Q: The target is a cyclic-phosphate processing Receiver domain-containing protein from the PVC group: MKKILMLEDSEGRLMAFRNAVSHLPNLELVVWHDAFQMMKELPEHLPTASLISLDHDLMPQKGATADPGSGLDVAGFLVKQKPVCSVIVHTTNFEKGWAMINELSYAKWDVHRAAPAGMGESWVLDSWLPMARRLLGFDREG

The starting nanobody, numbered sequentially along its chain, is: QVQLVESGGGLVQAGGSLRLSCAASGSIVSTNDVGWYRQAPGKQRELVAAIAVDGIAEYADSVKGRFTLSRDNAKNTVYLQMNSLKPEDTAVYYCNVPSRGGYWGQGTQVTVSS

The predicted pose of the binder on its target:
């Protein structure tokens, strides 16, 4: 069983991610919309994580006033942990996304970027999924 | 040992152009995302442009339309074409490959006279 840990709050992107991974065998996608909640639960999930994928910018859930944090907060947590898998940074936030990449890489995580591009969510199939397949080891089976 | 080498910096008049190169032995540039940062005196280093392994390039708002990033994987080199240069572009420019703890070059000075 492969497990992807994801920080993402966009319903449209999540639909695209779930569709993209629906064709992968034996895969679980675990999603957080809130960085601080993800950080609280990460110790439970990290030992079995196969891949981590992080956005940066998050919006408070409807009706909430609490700050949901950001992908940089999750990266800050991860840099204090032993690297266990590859990380994809998938944010449109150019400056913050590259900051996350540098911090994680300095802490020896294997980190990559699959940035949203173009209109809609086609980048999930065109950029993110090929990268995720490779990092999860599916391409070796050919 | 991998070493990133920036080149192409220099003194240029405002409105002029320069092309910076970032090269390395081996395949580290051709197999990784590459970013360009700059640092002006007394300022924090800022991301200017970056190009992914798949060839998608992104730019800071301050340089969009003026700077173009490209890669030549056969030469294991990334190029930053800088057009319509302004005095505020004056800085040391560094290339960065964030893989395996991060690789940084020594930097190349770009000075734009008014």
């Amino acid at each position: 069983m492969k497990k992807i840990l994801m920080l993402e709050d966009s319903e449209g992107r999540l639909m695209a991610f779930r569709n993209a991974v629906s064709h992968l065998p034996n895969l679980e996608l675990v999603v957080w919309h809130d960085a601080f909640q993800m950080m609280k639960e990460l110790p439970e999930h990290l030992p079995t994580a196969s891949l981590i994928s992080l956005d940066h910018d998050l919006m408070p859930q409807k009706g909430a006033t609490a700050d949901p944090g950001s992908g940089l907060d999750v990266a800050g947590f991860l840099v204090k942990q032993k690297p266990v898998c590859s990380v994809i940074v998938h944010t449109t936030n150019f400056e913050k996304g590259w900051a996350m990449i540098n911090e994680l890489s300095y802490a020896k995580w294997d980190v990559h970027r699959a940035a949203p591009a173009g209109m809609g969510e086609s980048w999930v199939l065109d950029s993110w999924l090929p990268m995720a397949r490779r990092l999860l080891g599916f391409d070796r089976e050919g | 040992q991998v070493q990133l080498v920036e080149s192409g910096g220099g003194l240029v008049q405002a409105g002029g152009s320069l092309r910076l190169s970032c090269a390395a032995s081996g395949s580290i540039v051709s197999t990784n995302d590459v970013g360009w940062y700059r640092q002006a005196p007394g300022k924090q280093r800022e991301l200017v442009a970056a190009i992914a392994v798949d060839g998608i390039a992104e730019y800071a708002d301050s340089v969009k339309g003026r700077f173009t990033l490209s890669r030549d994987n056969a030469k294991n080199t990334v190029y930053l074409q800088m057009n319509s240069l302004k005095p505020e572009d004056t800085a040391v420019y560094y290339c960065n490959v964030p893989s395996r703890g991060g690789y940084w070059g020594q930097g190349t000075q770009v000075t734009v006279s008014s």

Where do they meet?

A: Nobody has measured binding here; all structures and outcomes are computed. The site spans the target's helical Phe94, Trp98, Ile101, Asn102 and Ser105 and the stretch from Asp110 to Arg113. Binder Leu47 and Ala50 lie against target Phe94 and Trp98, binder Pro98 rests on that helix, and binder Glu58 pairs with target Arg113.

Q: Does Ala52→Phe/Arg100→Gln in the nanobody do anything to binding?

A: Yes, it is predicted to strengthen it, and this mutant becomes the best design so far. In CDR2, Phe52 reaches target Trp98 and Arg113, where alanine made no lasting contact. That aromatic packing plausibly outweighs losing Glu58's salt bridge, though Gln100, at the interface's edge, could contribute.

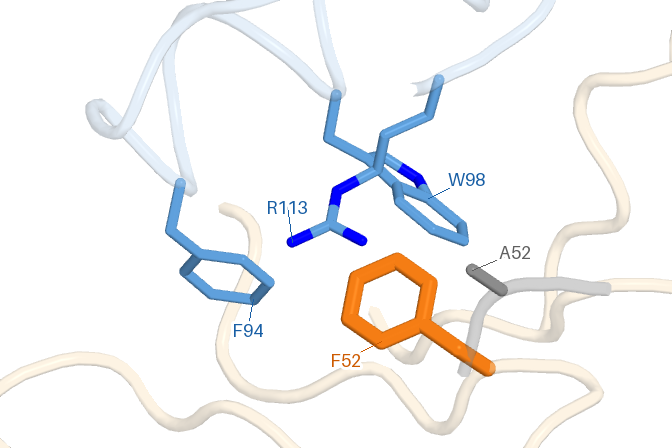
Ala52→Phe beside target Phe94, Trp98 and Arg113, with old side chains gray, new ones orange and target residues blue. The close-ups each come from a single predicted structure, whose polar contacts are dashed; a bond that most other predictions lack is treated as absent in the text.

Q: Gain, loss or no change from adding Ile28→Leu/Gly35→Val?

A: A predicted gain, so both CDR1 swaps carry forward. Val35 presses against target Trp98, which glycine only grazed, while position 28 stays off the target. Glu58's salt bridge also returns, though some neighboring contacts go.

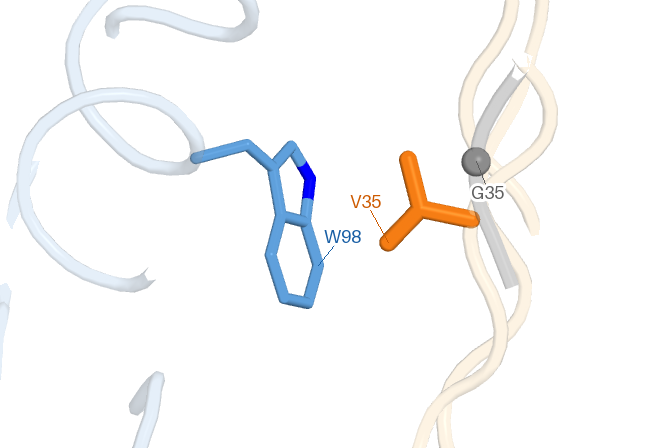
Gly35→Val beside target Trp98.

Q: Is the interaction likely to be reinforced by Asp33→His/Val35→Gly/Val53→Lys?

A: Yes, likely reinforced, making this the best design so far. The pose shifts. Asp33 touched only target Trp98; His33 adds target Ile101 and Val111, hydrogen-bonding to the latter's backbone. Lys53, unlike valine, forms a salt bridge with target Asp110 and lies against His112. Together these seem to outweigh Val35's lost packing.

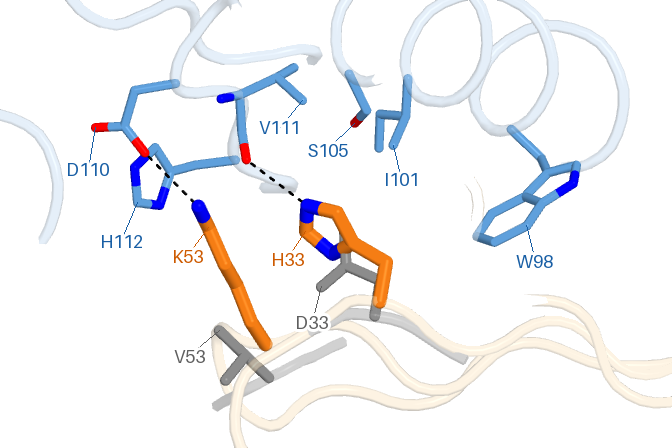
Asp33→His/Val53→Lys near target Trp98, Asp110, Val111 and His112, with the old binder laid onto the new pose.

Q: Does His33→Met/Ile56→Glu affect binding?

A: Yes, it is predicted to weaken it greatly, so the swaps are dropped. Methionine keeps some packing but cannot donate histidine's hydrogen bond to target Val111. Glu56 gives up isoleucine's contact with target Arg113, and binder Lys53 and Asp54 lose hold of target His112.

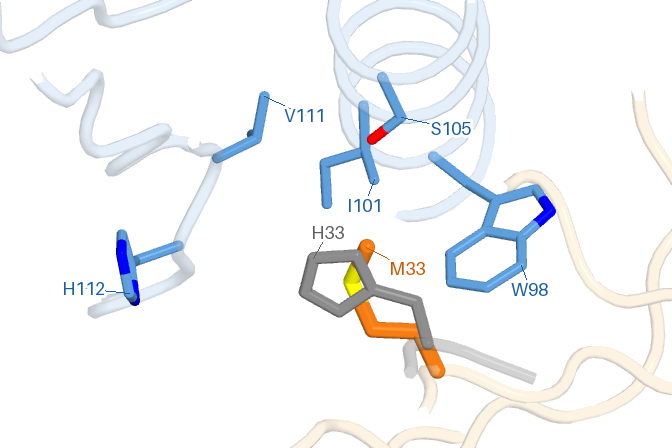
His33→Met near target Trp98, Ile101 and Val111.

Q: Gain, loss or no change from Asp54→Leu/Pro98→Ile/Ser99→Thr?

A: A predicted loss, and it is not kept. Asp54 hydrogen-bonds to target His112 and the Arg113 backbone, which leucine's side chain cannot do. In CDR3, Ile98 loses proline's contact with target Ser105, and Thr99 leaves the surface.

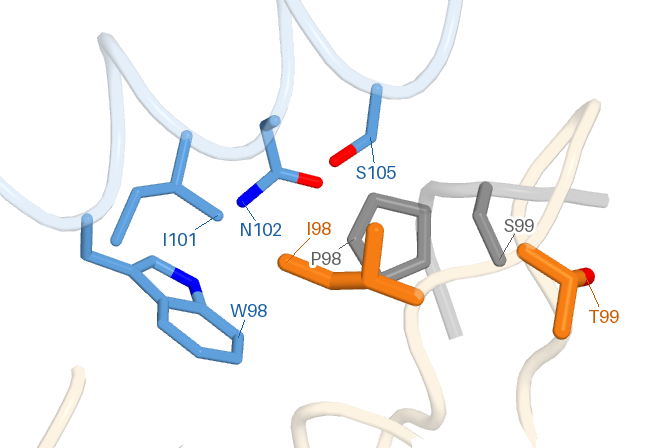
Pro98→Ile/Ser99→Thr near target Trp98, Asn102 and Ser105.

Q: Is Tyr59→Ser/Ser99→Glu likely to reinforce the interaction?

A: No, it is likely left about as is, and the best design so far stands. Before and after, position 59 only brushes target Phe94 and position 99 target Ser105, which may explain the tolerance.

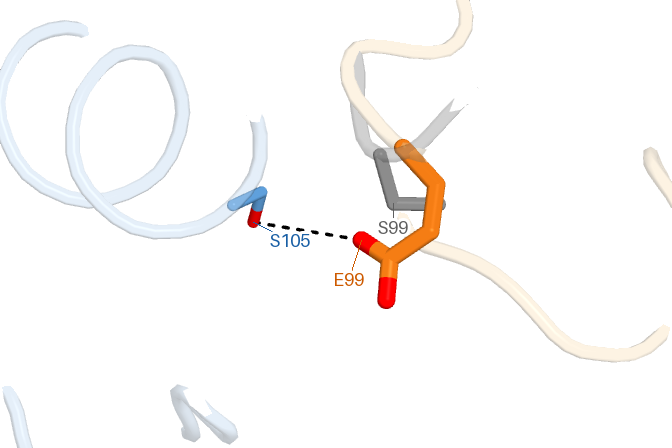
Ser99→Glu beside target Ser105.

Q: Does Gly35→Thr/Tyr59→Arg/Pro98→Phe change binding?

A: Yes, it is predicted to be far weaker, with no reliable pose, and is discarded. Phenylalanine may be too bulky for proline's place against target Trp98 and Asn102, but the swaps cannot be separated.

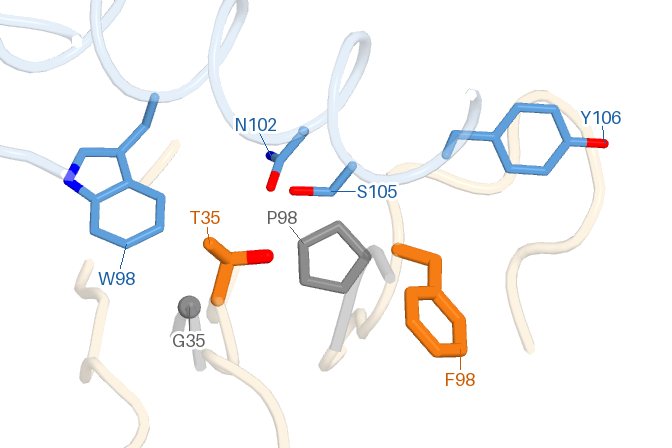
Gly35→Thr/Pro98→Phe near target Trp98, Asn102 and Tyr106.

Q: Gain, loss or no change from Asp54→Glu/Tyr59→Phe/Gly101→Ala?

A: Essentially no predicted change, so nothing is adopted. Glu54 retains the carboxylate and its hydrogen bonds to target His112 and Arg113. Phe59 stays marginal, and Ala101 settles against target Tyr106 without evident overall benefit.

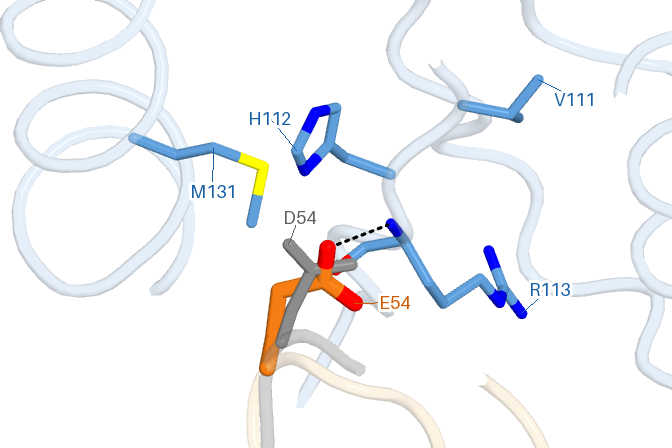
Asp54→Glu near target His112, Arg113 and Met131.

Q: Is the interaction likely to be reinforced by His33→Asp/Gly101→Ser?

A: No, likely badly undermined, and the mutant is set aside. Asp33 loses target Ile101 and Val111, and Lys53's salt bridge breaks, suggesting histidine helps seat the neighboring CDR2. Ser101's new hydrogen bond to target Asn102 does not rescue it.

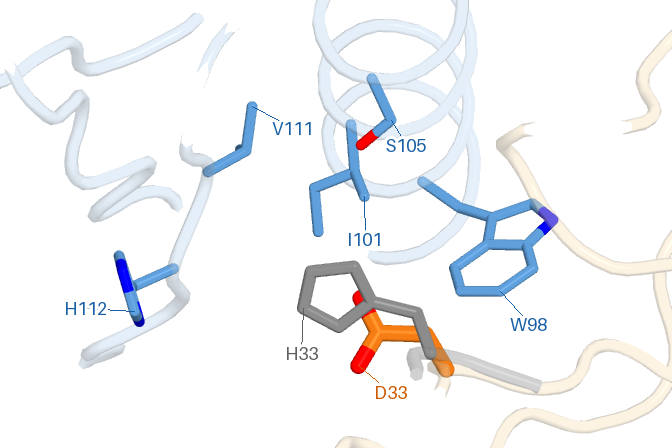
His33→Asp near target Trp98, Ile101 and Val111.

Q: Does Val34→His/Glu58→Asp do anything to binding?

A: Yes, it is predicted to weaken it, so neither stays. The contacts explain little: Asp58 still touches target Phe94 and pairs with Arg113, and position 34 still skims target Trp98, though Ile56 slips off target Arg113.

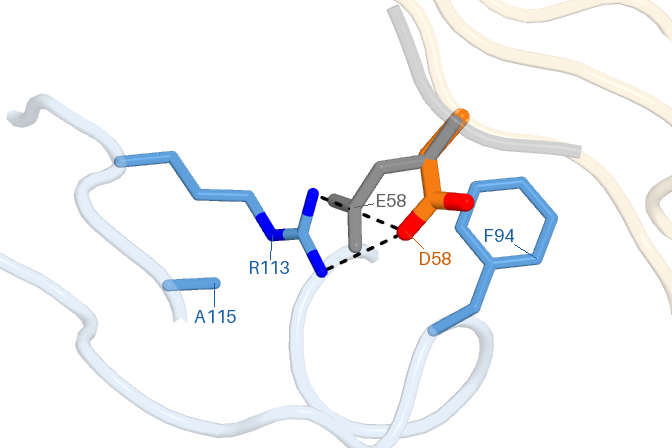
Glu58→Asp near target Phe94 and Arg113.

Q: Gain, loss or no change from His33→Asp/Phe52→Ala/Ser99→Arg?

A: A large predicted loss, also dropped. Removing both rings strips packing around target Trp98, Ile101 and Arg113, along with the bond to Val111. Binder Asp54 loses its hydrogen bonds too, while Arg99 remains peripheral.

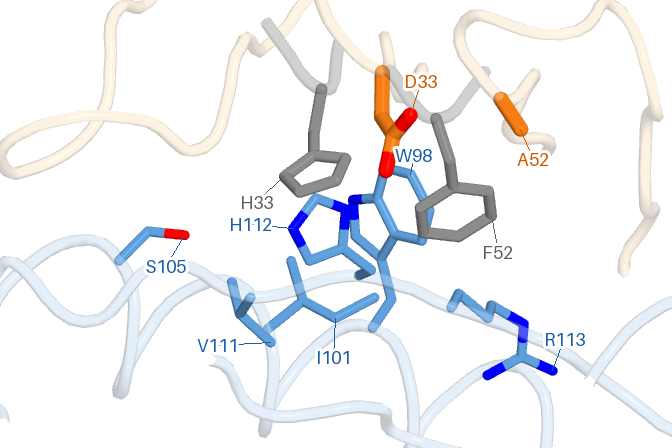
His33→Asp/Phe52→Ala near target Trp98, Ile101, Val111 and Arg113.

Q: Is His33→Tyr/Lys53→Ile/Ser99→Tyr likely to reinforce the interaction?

A: No, likely severely undermined, and it is not kept. No dependable pose emerges, so explanations are tentative: isoleucine cannot pair with target Asp110, and tyrosine may be too long for histidine's place beside target Val111.

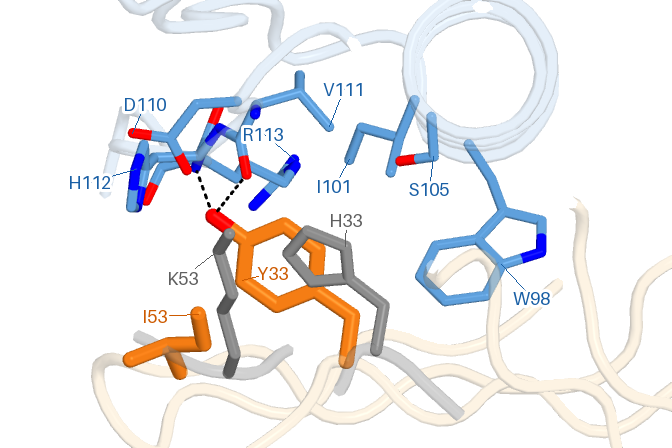
His33→Tyr/Lys53→Ile near target Trp98, Asp110 and Val111.

Q: Does Phe52→Leu/Pro98→His/Ser99→Asn alter binding?

A: Yes, it is predicted to weaken it sharply, so the best design so far stays. Leu52 keeps target Ile101 and Arg113 but misses Trp98. Binder His98 abandons proline's contacts for target Tyr106, and Asn99 makes only glancing contact. Uncovering target Trp98 from both positions is a plausible cause.

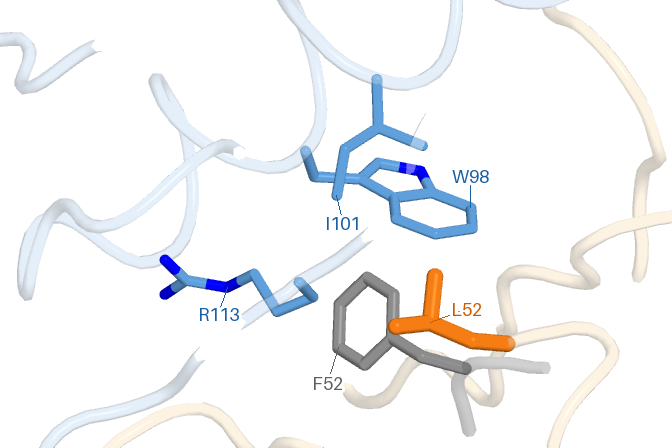
Phe52→Leu near target Trp98, Ile101 and Arg113.

Q: Gain, loss or no change from His33→Trp/Gly35→Tyr/Glu58→Phe?

A: A large predicted loss, without a trustworthy pose, and it is discarded. Big rings at 33 and 35 may crowd target Trp98, and Phe58 cannot form a salt bridge with target Arg113.

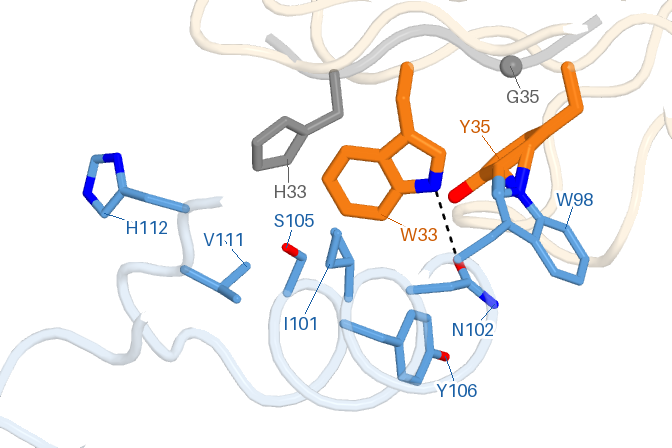
His33→Trp/Gly35→Tyr near target Trp98, Ile101 and Val111.

Q: Is the interaction likely to be reinforced by Glu58→Leu/Tyr59→Trp/Pro98→Tyr?

A: No, likely heavily undermined, and these are dropped. The pose is uncertain, but leucine removes the charge facing target Arg113, and tyrosine may not fit where proline meets the target helix.

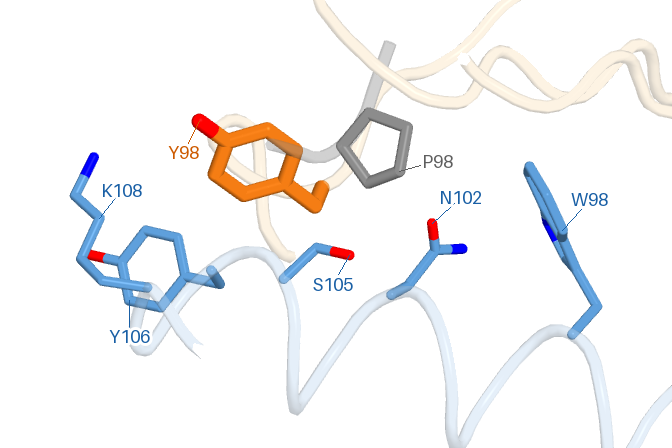
Pro98→Tyr near target Trp98, Asn102 and Ser105.

Q: Does Gly35→Phe/Glu58→Lys do anything to binding?

A: Yes, it is predicted to weaken it greatly, leaving no credible pose, so it is not adopted. Lysine could repel target Arg113. Phe35 may crowd target Trp98, though the smaller valine fitted there in an earlier pose.

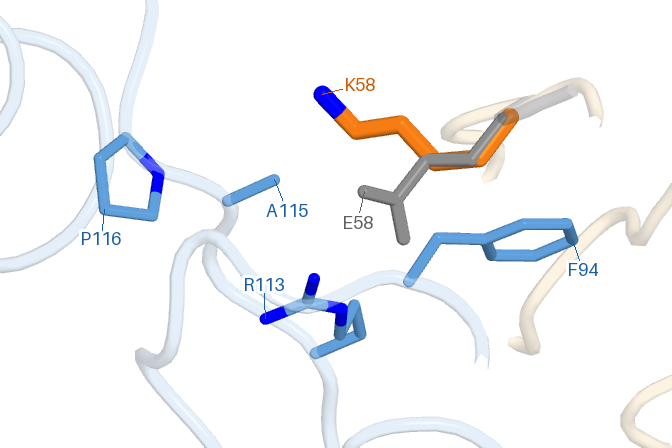
Glu58→Lys near target Phe94 and Arg113, with the mutant laid onto the earlier design's pose.

Q: Which design comes out best overall?

A: The third mutant, carrying Ile28→Leu/Asp33→His/Ala52→Phe/Val53→Lys/Arg100→Gln relative to the start. It has a confidently modelled interface and is predicted to bind far better than the starting nanobody: QVQLVESGGGLVQAGGSLRLSCAASGSLVSTNHVGWYRQAPGKQRELVAAIFKDGIAEYADSVKGRFTLSRDNAKNTVYLQMNSLKPEDTAVYYCNVPSQGGYWGQGTQVTVSS

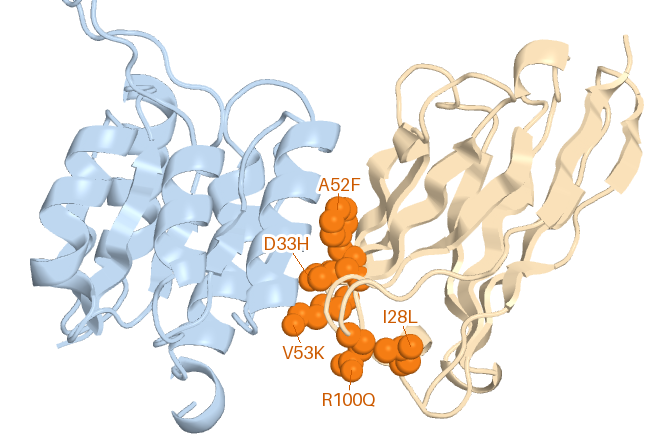
The final complex, with the target pale blue, the binder pale orange and side chains that differ from the start as orange spheres.

Q: What does this target want from a binder?

A: The predictions favor close packing around target Phe94, Trp98 and Ile101, supplied by binder Leu47, Ala50, an aromatic Phe52 and a compact Pro98. Beside that, they favor matched polar partners: His33 for the target's Val111 backbone, a positive Lys53 for target Asp110, Asp or Glu at 54 for target His112, and Glu58 for target Arg113, against which binder Ile56 also packs.

Binder positions 59 and 99 tolerate some change. The predictions argue against replacing His33 or Phe52, putting aromatic rings at 35 or 98, and removing the charges at 53, 54 or 58. Because swaps always come in groups, each single-position preference remains an inference.